Designing a minibinder against a histidine phosphatase family protein

The target is a histidine phosphatase family protein from an Anaerolineales bacterium, possibly a single domain of it, and the binder is a helical minibinder of 68 residues.

Target sequence: MTRQLILIRHSVVEQQPNLPSKQWRLSANGHLLAAALAPKIAPYHPTRFITSTEPKAQETGQIIADLLNVPYTSAANLHEHDRTGASYLPNKAAFAALVERFFREPEVLVFGRETAVQAQTRFINAVNTIMTTYPNDTIAIVTHGTVLTLFAEYHQPHLGAIAFWESLAMPCAFVTTWPDVGELRGV

Starting design: MKYTPEEEAEFKLNLMRKRARFIVKVSKKVSKEEVDYHAGLLRDAMGDSKVPREQFSEEDKKLLDELF

Co-folded model of the target and the binder:
Amino acid sequence: MTRQLILIRHSVVEQQPNLPSKQWRLSANGHLLAAALAPKIAPYHPTRFITSTEPKAQETGQIIADLLNVPYTSAANLHEHDRTGASYLPNKAAFAALVERFFREPEVLVFGRETAVQAQTRFINAVNTIMTTYPNDTIAIVTHGTVLTLFAEYHQPHLGAIAFWESLAMPCAFVTTWPDVGELRGV
Amino acid sequence: MKYTPEEEAEFKLNLMRKRARFIVKVSKKVSKEEVDYHAGLLRDAMGDSKVPREQFSEEDKKLLDELF
């Protein structure tokens, strides 16, 4: 009944200030970093990769899945916290402060178009749909830092969401179980 | 759990071969320092897995020579 679930944060992007960040693609070094993650995932023998529809996640998943000779597709609702309408913030400290409040006040619309609870619920439902759609697969999901943190916090309420979010590398991968979601164990 | 030790070893070897090809392919778009960093990661993985150079094809050995 319990299945392994692999969760992956996309690799390093090329920042393109003239485009919305959701359209950004991996940098050249981001391609190499994605490839370097593949051997850390390989021992878990994923049989299917599912990516968010954002290009950075699609590219990350394609690189790793191709290296592992595993099929990949995209699925809805695995995208990052919807930050539509938020201004670009070149100051990392200012952005981190907004994200900190977002986690602290999960029912408040702190910025963008989703509260933390809304983004969390959306992402959890998308994961559950994927796992039930492909019941005989070992699933690897390629997604984003904020929704991954919300997923982890939902299943481990004492996680320390801000610290977890700040600790995430790009890319990084975690292994857990499903539907009994345990601690996300970094690989 | 479904793989024999021999199948698992072959899987690791093939993955290292593909990574070498991928680094060479992308190397045209990154700095030499970045190439050297990623080649180092591959060399460390080969050492950690104890995959001897002799298990690589002649084509693959040429790729490894470009990286190392």
């Amino acid at each position: 009944m319990t299945r392994q679930l692999i969760l992956i944060r996309h690799s390093v992007v090329e920042q393109q200030p003239n485009l919305p960040s959701k359209q950004w693609r991996l940098s050249a070094n981001g391609h190499l970093l994605a490839a370097a993650l593949a051997p850390k995932i390989a021992p878990y023998h994923p049989t299917r990769f599912i990516t968010s529809t954002e290009p950075k996640a699609q590219e990350t998943g394609q690189i790793i899945a191709d290296l592992l000779n595993v099929p990949y597709t995209s699925a809805a609702n695995l995208h990052e916290h919807d930050r539509t309408g938020a201004s670009y913030l070149p100051n990392k400290a200012a952005f981190a402060a907004l994200v900190e409040r977002f986690f602290r006040e999960p029912e408040v619309l702190v910025f963008g178009r989703e509260t933390a609870v809304q983004a969390q619920t959306r992402f959890i439902n998308a994961v559950n749909t994927i796992m039930t759609t492909y019941p005989n697969d070992t699933i690897a999901i390629v997604t984003h830092g904020t929704v991954l943190t919300l997923f982890a916090e939902y299943h481990q309420p004492h996680l320390g969401a801000i610290a977890f979010w700040e600790s995430l590398a790009m890319p990084c991968a975690f292994v857990t179980t499903w539907p009994d979601v345990g601690e996300l164990r970094g690989v | 759990m479904k793989y024999t030790p021999e199948e698992e070893a072959e899987f690791k070897l093939n993955l290292m071969r593909k990574r070498a090809r991928f680094i060479v392919k992308v190397s045209k778009k990154v700095s030499k320092e970045e190439v050297d960093y990623h080649a180092g990661l591959l060399r460390d993985a080969m050492g950690d897995s104890k995959v001897p150079r002799e298990q690589f094809s002649e084509e693959d050995k040429k790729l490894l020579d470009e990286l190392f």

The site is a largely nonpolar surface formed by the target's helical stretches from A28 to P43 and from I63 to L68, with loop residues such as H45 at its edge. The binder initially lays its first helix along this surface, while its second helix meets the target around N29.

All structures and outcomes here come from computation, not measurement, and remain unverified predictions. Each trial mutates the working design, meaning the best so far, and is compared with it.

1. Problem: What does E8->Q do in the binder's first helix? Solution: It is predicted to weaken binding greatly and is dropped. E8 hydrogen-bonds to target H45, whereas the glutamine variant has no reliably modelled pose. Glutamine is similar in size and can also form hydrogen bonds, which suggests that the negatively charged carboxylate matters beside this histidine.

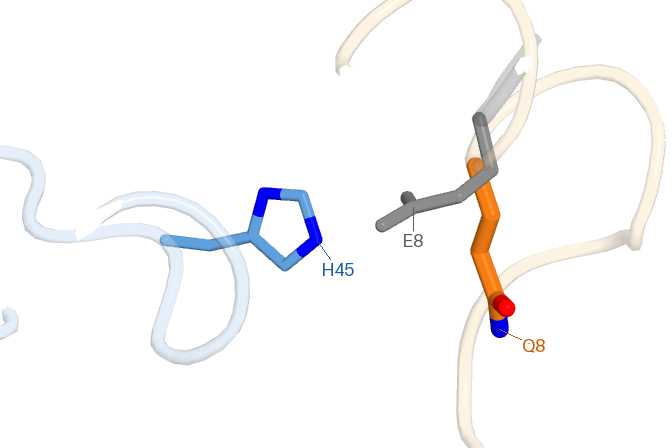
E8->Q near target H45, overlaid on the earlier design's pose, with the old side chain gray, the new one orange and target residues blue. Throughout, dashed lines are the polar contacts of just the one model drawn; the discussion ignores those that don't recur across predictions.

2. Problem: How does F11->Y fare, one turn along that helix? Solution: Predicted affinity is higher, and Y11 enters the working design. Phenylalanine rests against target A42 and H45. Tyrosine keeps those contacts and adds a hydrogen bond to the backbone of A42. The likely benefit is that its hydroxyl finds a polar partner while the ring stays in place.

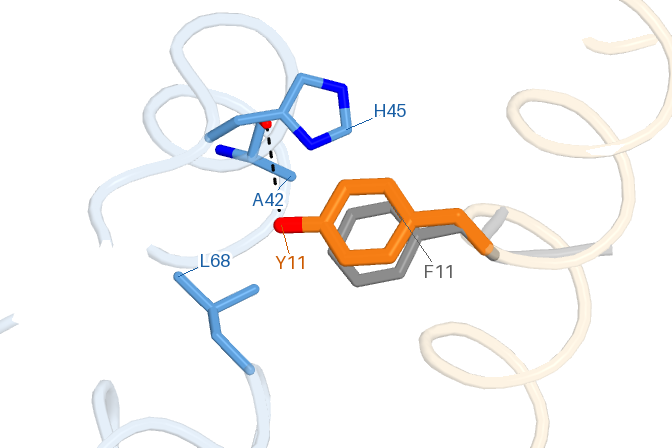
F11->Y with target A42, H45 and L68.

3. Problem: What follows from I23->V, later in the first helix? Solution: It is predicted to be tolerated, with essentially no change, so I23 stays. Isoleucine only grazes target L32 in the working design, and valine sits against the same leucine. Either branched, nonpolar side chain appears adequate for this modest contact.

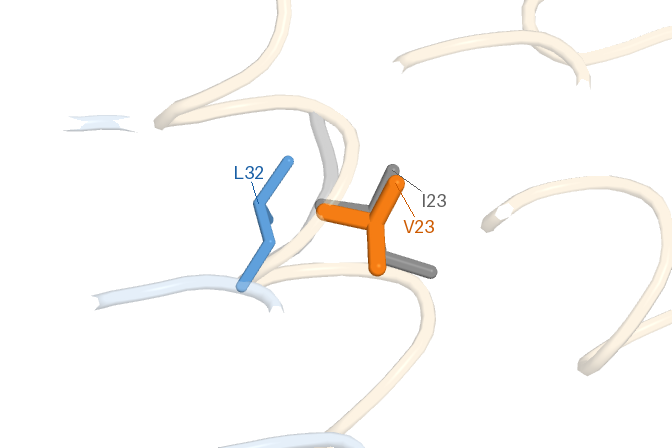
I23->V beside target L32.

4. Problem: What is the effect of K12->Y/D60->E, in the first and third helices? Solution: The pair is predicted to strengthen binding, and both mutations are carried forward. K12 has no lasting contact with the target, but Y12 lies against target A42, and binder R19 gains contact with target L67. Neither aspartate nor glutamate at position 60 steadily touches the target. A ring covering the small, nonpolar alanine is a plausible explanation, although this trial cannot separate the mutations.

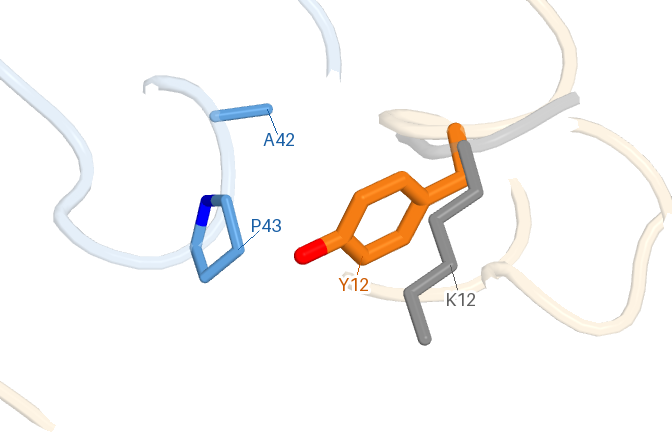
K12->Y with target A42 and P43.

5. Problem: How does the first helix respond to F22->Y/I23->M? Solution: The result is a large predicted loss, and neither mutation is kept. F22 nestles among target H31, L32, A35 and I63. Tyrosine adds a hydrogen bond to H31 but loses L32, while M23 touches L32 as isoleucine does. Binder R19 also gives up target L67 and gains A35. The hydroxyl may pull the ring from its nonpolar seat, but methionine could share the blame. An added hydrogen bond does not guarantee a better design.

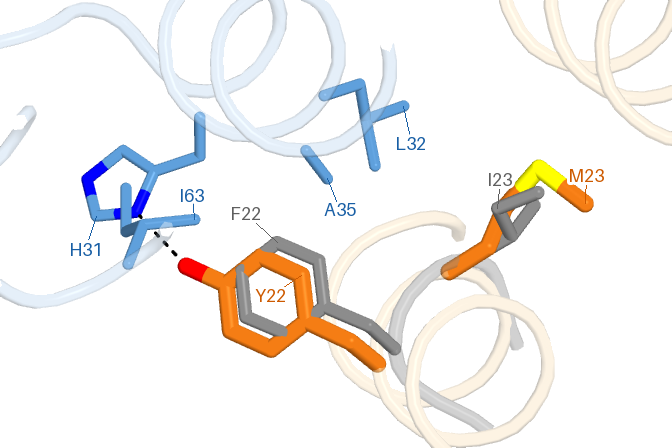
F22->Y/I23->M with target H31, L32, A35 and I63.

6. Problem: What happens with K18->P, midway along the first helix? Solution: Predicted affinity is far lower, so K18 remains. In the working design, this lysine lies along target L67 and hydrogen-bonds to the backbone of D66. The proline variant cannot be placed with confidence. Proline lacks lysine's reach and amino group, and it tends to break helices, so lost contacts and a distorted backbone may both contribute.

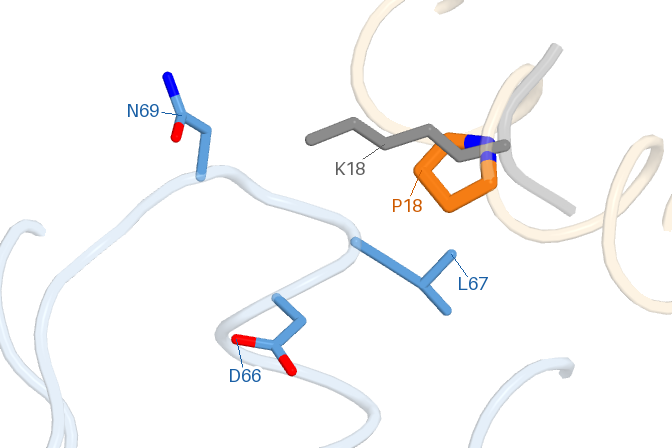
K18->P, overlaid on the earlier design's pose, with target D66, L67 and N69.

7. Problem: What comes of Y12->R/E34->M, in the first and second helices? Solution: Together they are predicted to be very damaging and are discarded. Y12 normally touches target A42 and E34 touches target N29, but the variant's position on the target is uncertain. It trades an aromatic ring for a positive charge and an acid for a nonpolar chain. Either change, or both, could be responsible.

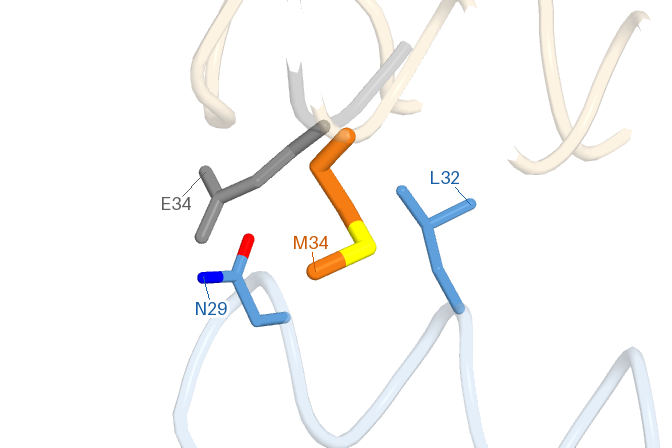
E34->M with target N29 and L32.

8. Problem: How does L15->F play out in the first helix? Solution: It is predicted to weaken binding sharply, and L15 is retained. Leucine fits among target A38, P39, L67 and L68, bridging the site's helices. With phenylalanine, no dependable pose emerges. Both side chains are hydrophobic, so shape is the likely issue: a broad, rigid ring may not fit the space that leucine fills.

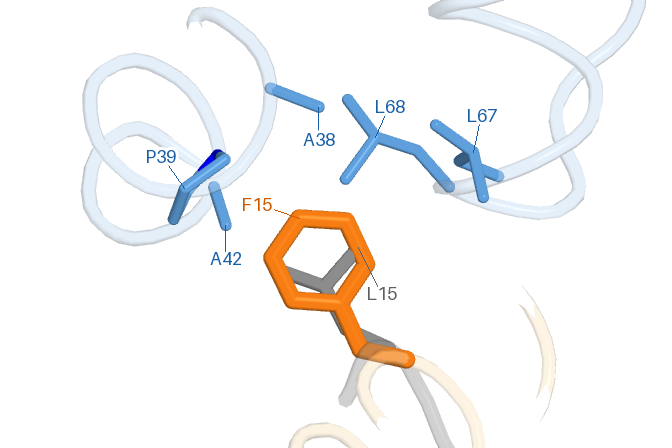
L15->F with target A38, P39, A42, L67 and L68.

9. Problem: What does E34->R do in the second helix? Solution: Predicted affinity falls steeply, so E34 stays. Arginine touches target N29 just as glutamate does, and the contacts therefore do not explain the result. Reversing the charge may disturb the electrostatics within the binder or across the interface. A need for the acid would also fit trial 7, though that trial includes another mutation.

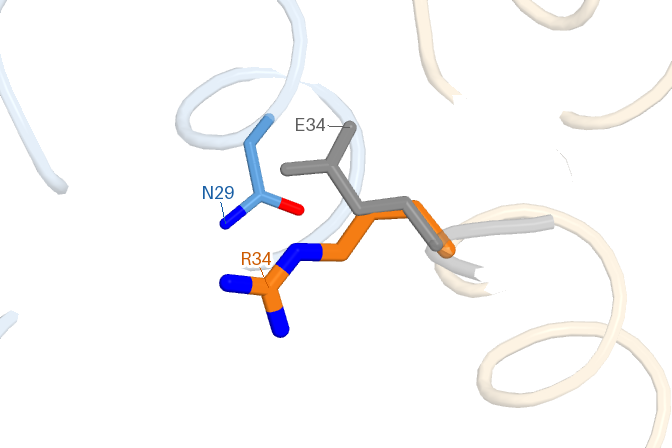
E34->R beside target N29.

10. Problem: How does E8->R fare in the first helix? Solution: It brings a large predicted loss and is set aside. Glutamate hydrogen-bonds to target H45, but the arginine variant has no trustworthy placement. Arginine is longer, positively charged and a hydrogen-bond donor. Taken with the glutamine result, this suggests that H45 is best matched by an acidic acceptor.

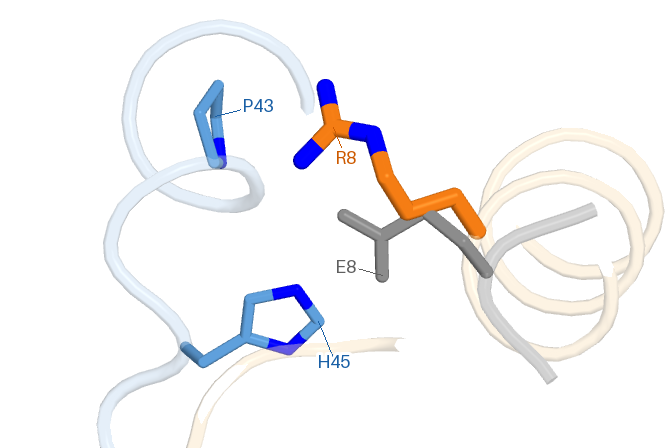
E8->R, overlaid on the earlier design's pose, with target P43 and H45.

11. Problem: What is the effect of Y12->K/R53->Y, in the first helix and a later loop? Solution: Predicted affinity is lower, and the working design is unchanged. Restoring lysine removes the contact with target A42, and binder R19 loses target L67. Position 53 makes no lasting target contact with either side chain. The contacts gained in trial 4 thus disappear while E60 is still present, which points toward Y12 as their source, though an effect of R53->Y cannot be excluded.

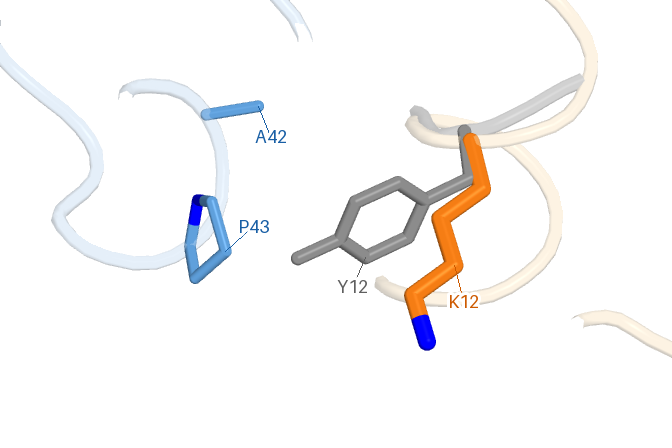
Y12->K with target A42 and P43.

12. Problem: What follows from K29->L at the end of the first helix? Solution: This mutation is predicted to be highly damaging and is not adopted. Binder K29 only brushes target A28, yet the leucine variant has no reliable pose. So slight a contact does not account for the outcome. One possibility is that a charged side chain suits this peripheral position better than a hydrophobic one.

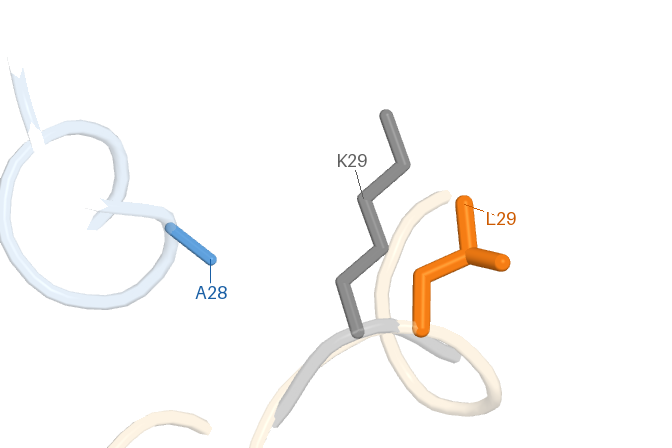
K29->L, overlaid on the earlier design's pose, near target A28.

13. Problem: What does Y12->V do in the first helix? Solution: It is predicted to weaken binding substantially, so Y12 is kept. Valine fails to maintain tyrosine's contact with target A42, and binder K18 loses its hydrogen bond to the backbone of target D66. This mutation tests position 12 alone. Valine is short and less favorable in helices, while the longer lysine also misses A42, so a broad aromatic surface seems the best fit among the residues tried.

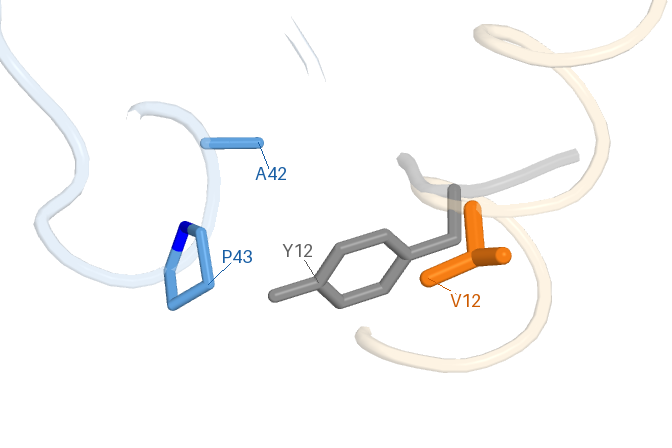
Y12->V with target A42 and P43.

14. Problem: How does the design respond to F22->P in the first helix? Solution: Predicted affinity is much lower, and F22 stays. Its ring contacts target H31, L32, A35 and I63, whereas the proline variant cannot be positioned with any certainty. Proline removes a large hydrophobic surface and probably kinks the helix that carries most of the interface. The trial cannot distinguish these costs.

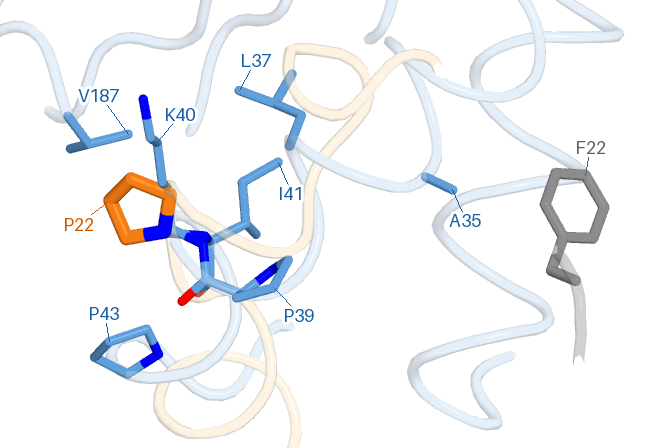
F22->P, overlaid on the earlier design's pose, with target residues including A35, L37, P39, K40 and I41.

15. Problem: What comes of H38->N in the second helix? Solution: The outcome is a predicted loss, so histidine is retained. Binder H38 hydrogen-bonds to target N29 and leans on L32 and L33, while asparagine keeps only the L32 contact. Asparagine can form hydrogen bonds too, but it seems too small to serve the polar residue and the neighboring leucines at once, as the histidine ring does.

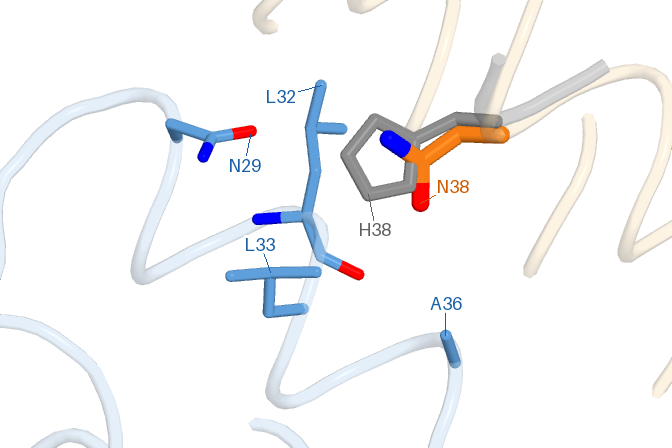
H38->N with target N29, L32, L33 and A36.

16. Problem: What happens with Y11->R in the first helix? Solution: It is predicted to be severely damaging and is left out. Arginine only skims target A42 and H45 and lacks tyrosine's hydrogen bond to the A42 backbone. Binder Y12 also loses A42, and binder R19 loses target L67. Since both phenylalanine and tyrosine sit firmly here, an aromatic ring probably helps seat this part of the helix.

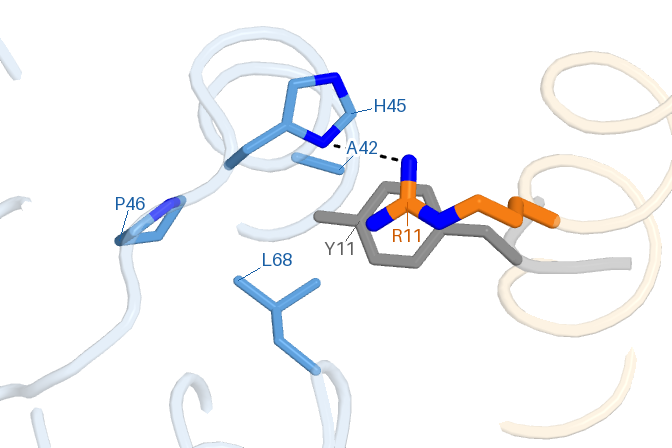
Y11->R with target A42, H45, P46 and L68.

17. Problem: How does L15->P/F22->S fare in the first helix? Solution: The pair is predicted to weaken binding drastically, and neither mutation is carried forward. L15 and F22 supply much of the nonpolar contact, around target P39 and L67 and around L32 and I63 respectively. The variant has no dependable pose. Proline likely disrupts the helix, and small, polar serine cannot cover what a ring covers, but their separate costs are unknown.

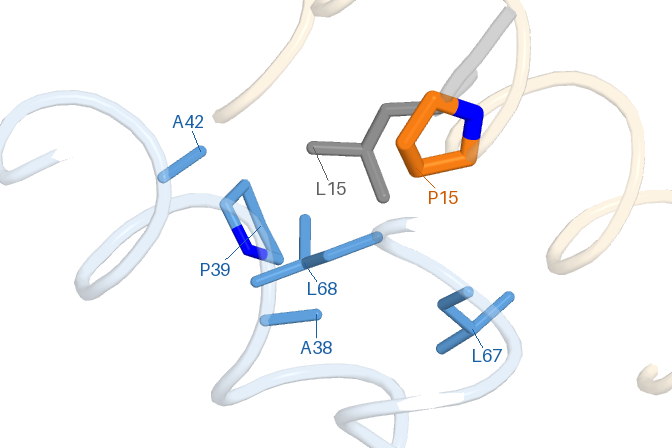
L15->P with target A38, P39, A42, L67 and L68.

18. Problem: What does S49->H do in the second helix? Solution: It is predicted to be advantageous, and H49 joins the working design. Serine has no lasting contact with the target. Histidine hydrogen-bonds to the backbone of target P39 and rests against P43. Its greater reach appears to extend the interface, pairing a ring nitrogen with a backbone carbonyl while the ring meets a nonpolar proline.

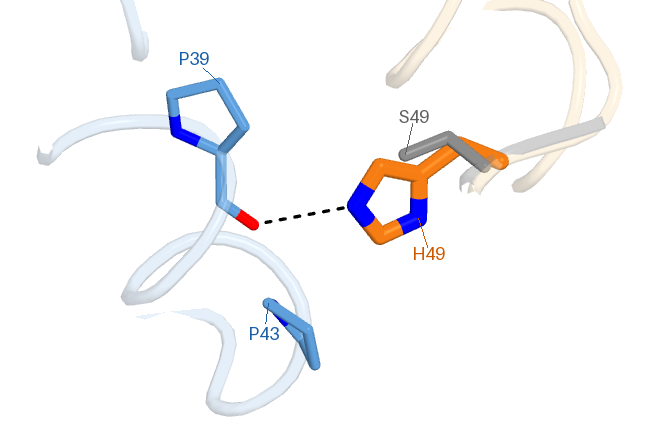
S49->H with target P39 and P43.

The best design overall carries F11->Y/K12->Y/S49->H/D60->E. Its predicted affinity is far higher than that of the starting design, and its interface is modelled with confidence.

Final design: MKYTPEEEAEYYLNLMRKRARFIVKVSKKVSKEEVDYHAGLLRDAMGDHKVPREQFSEEEKKLLDELF

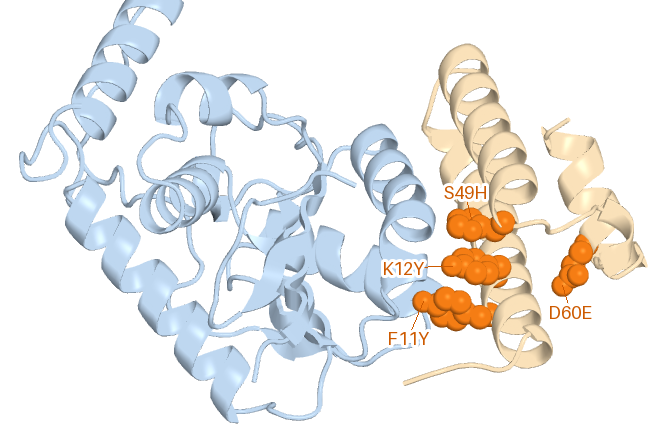
The final complex, with the target pale blue, the binder pale orange and the side chains that differ from the start shown as orange spheres.

For this target, the predictions favor an unbroken first helix with a well-fitted hydrophobic face. Binder position 15 suits leucine, between target P39 and L67, and position 22 suits phenylalanine, against target L32 and I63. Position 23 accepts isoleucine or valine. Around target A42, tyrosine is preferred at binder positions 11 and 12, with Y11 also bonding to the backbone.

Polar side chains complete the modelled interface: binder E8 pairs with target H45, and K18 reaches the target's backbone at D66. On the second helix, the predictions favor glutamate at 34 and histidine at 38, both beside target N29, and histidine at 49, beside target P39 and P43. E60 is carried along without evidence of a benefit of its own.

The predictions argue against proline within the first helix, phenylalanine at binder position 15, and giving up the rings at 11, 12, 22 or 38. They also disfavor replacing the acids at 8 and 34, or putting leucine in place of K29. Where a single mutation improves the design, it adds a hydrogen bond to the target's backbone while preserving the existing nonpolar fit.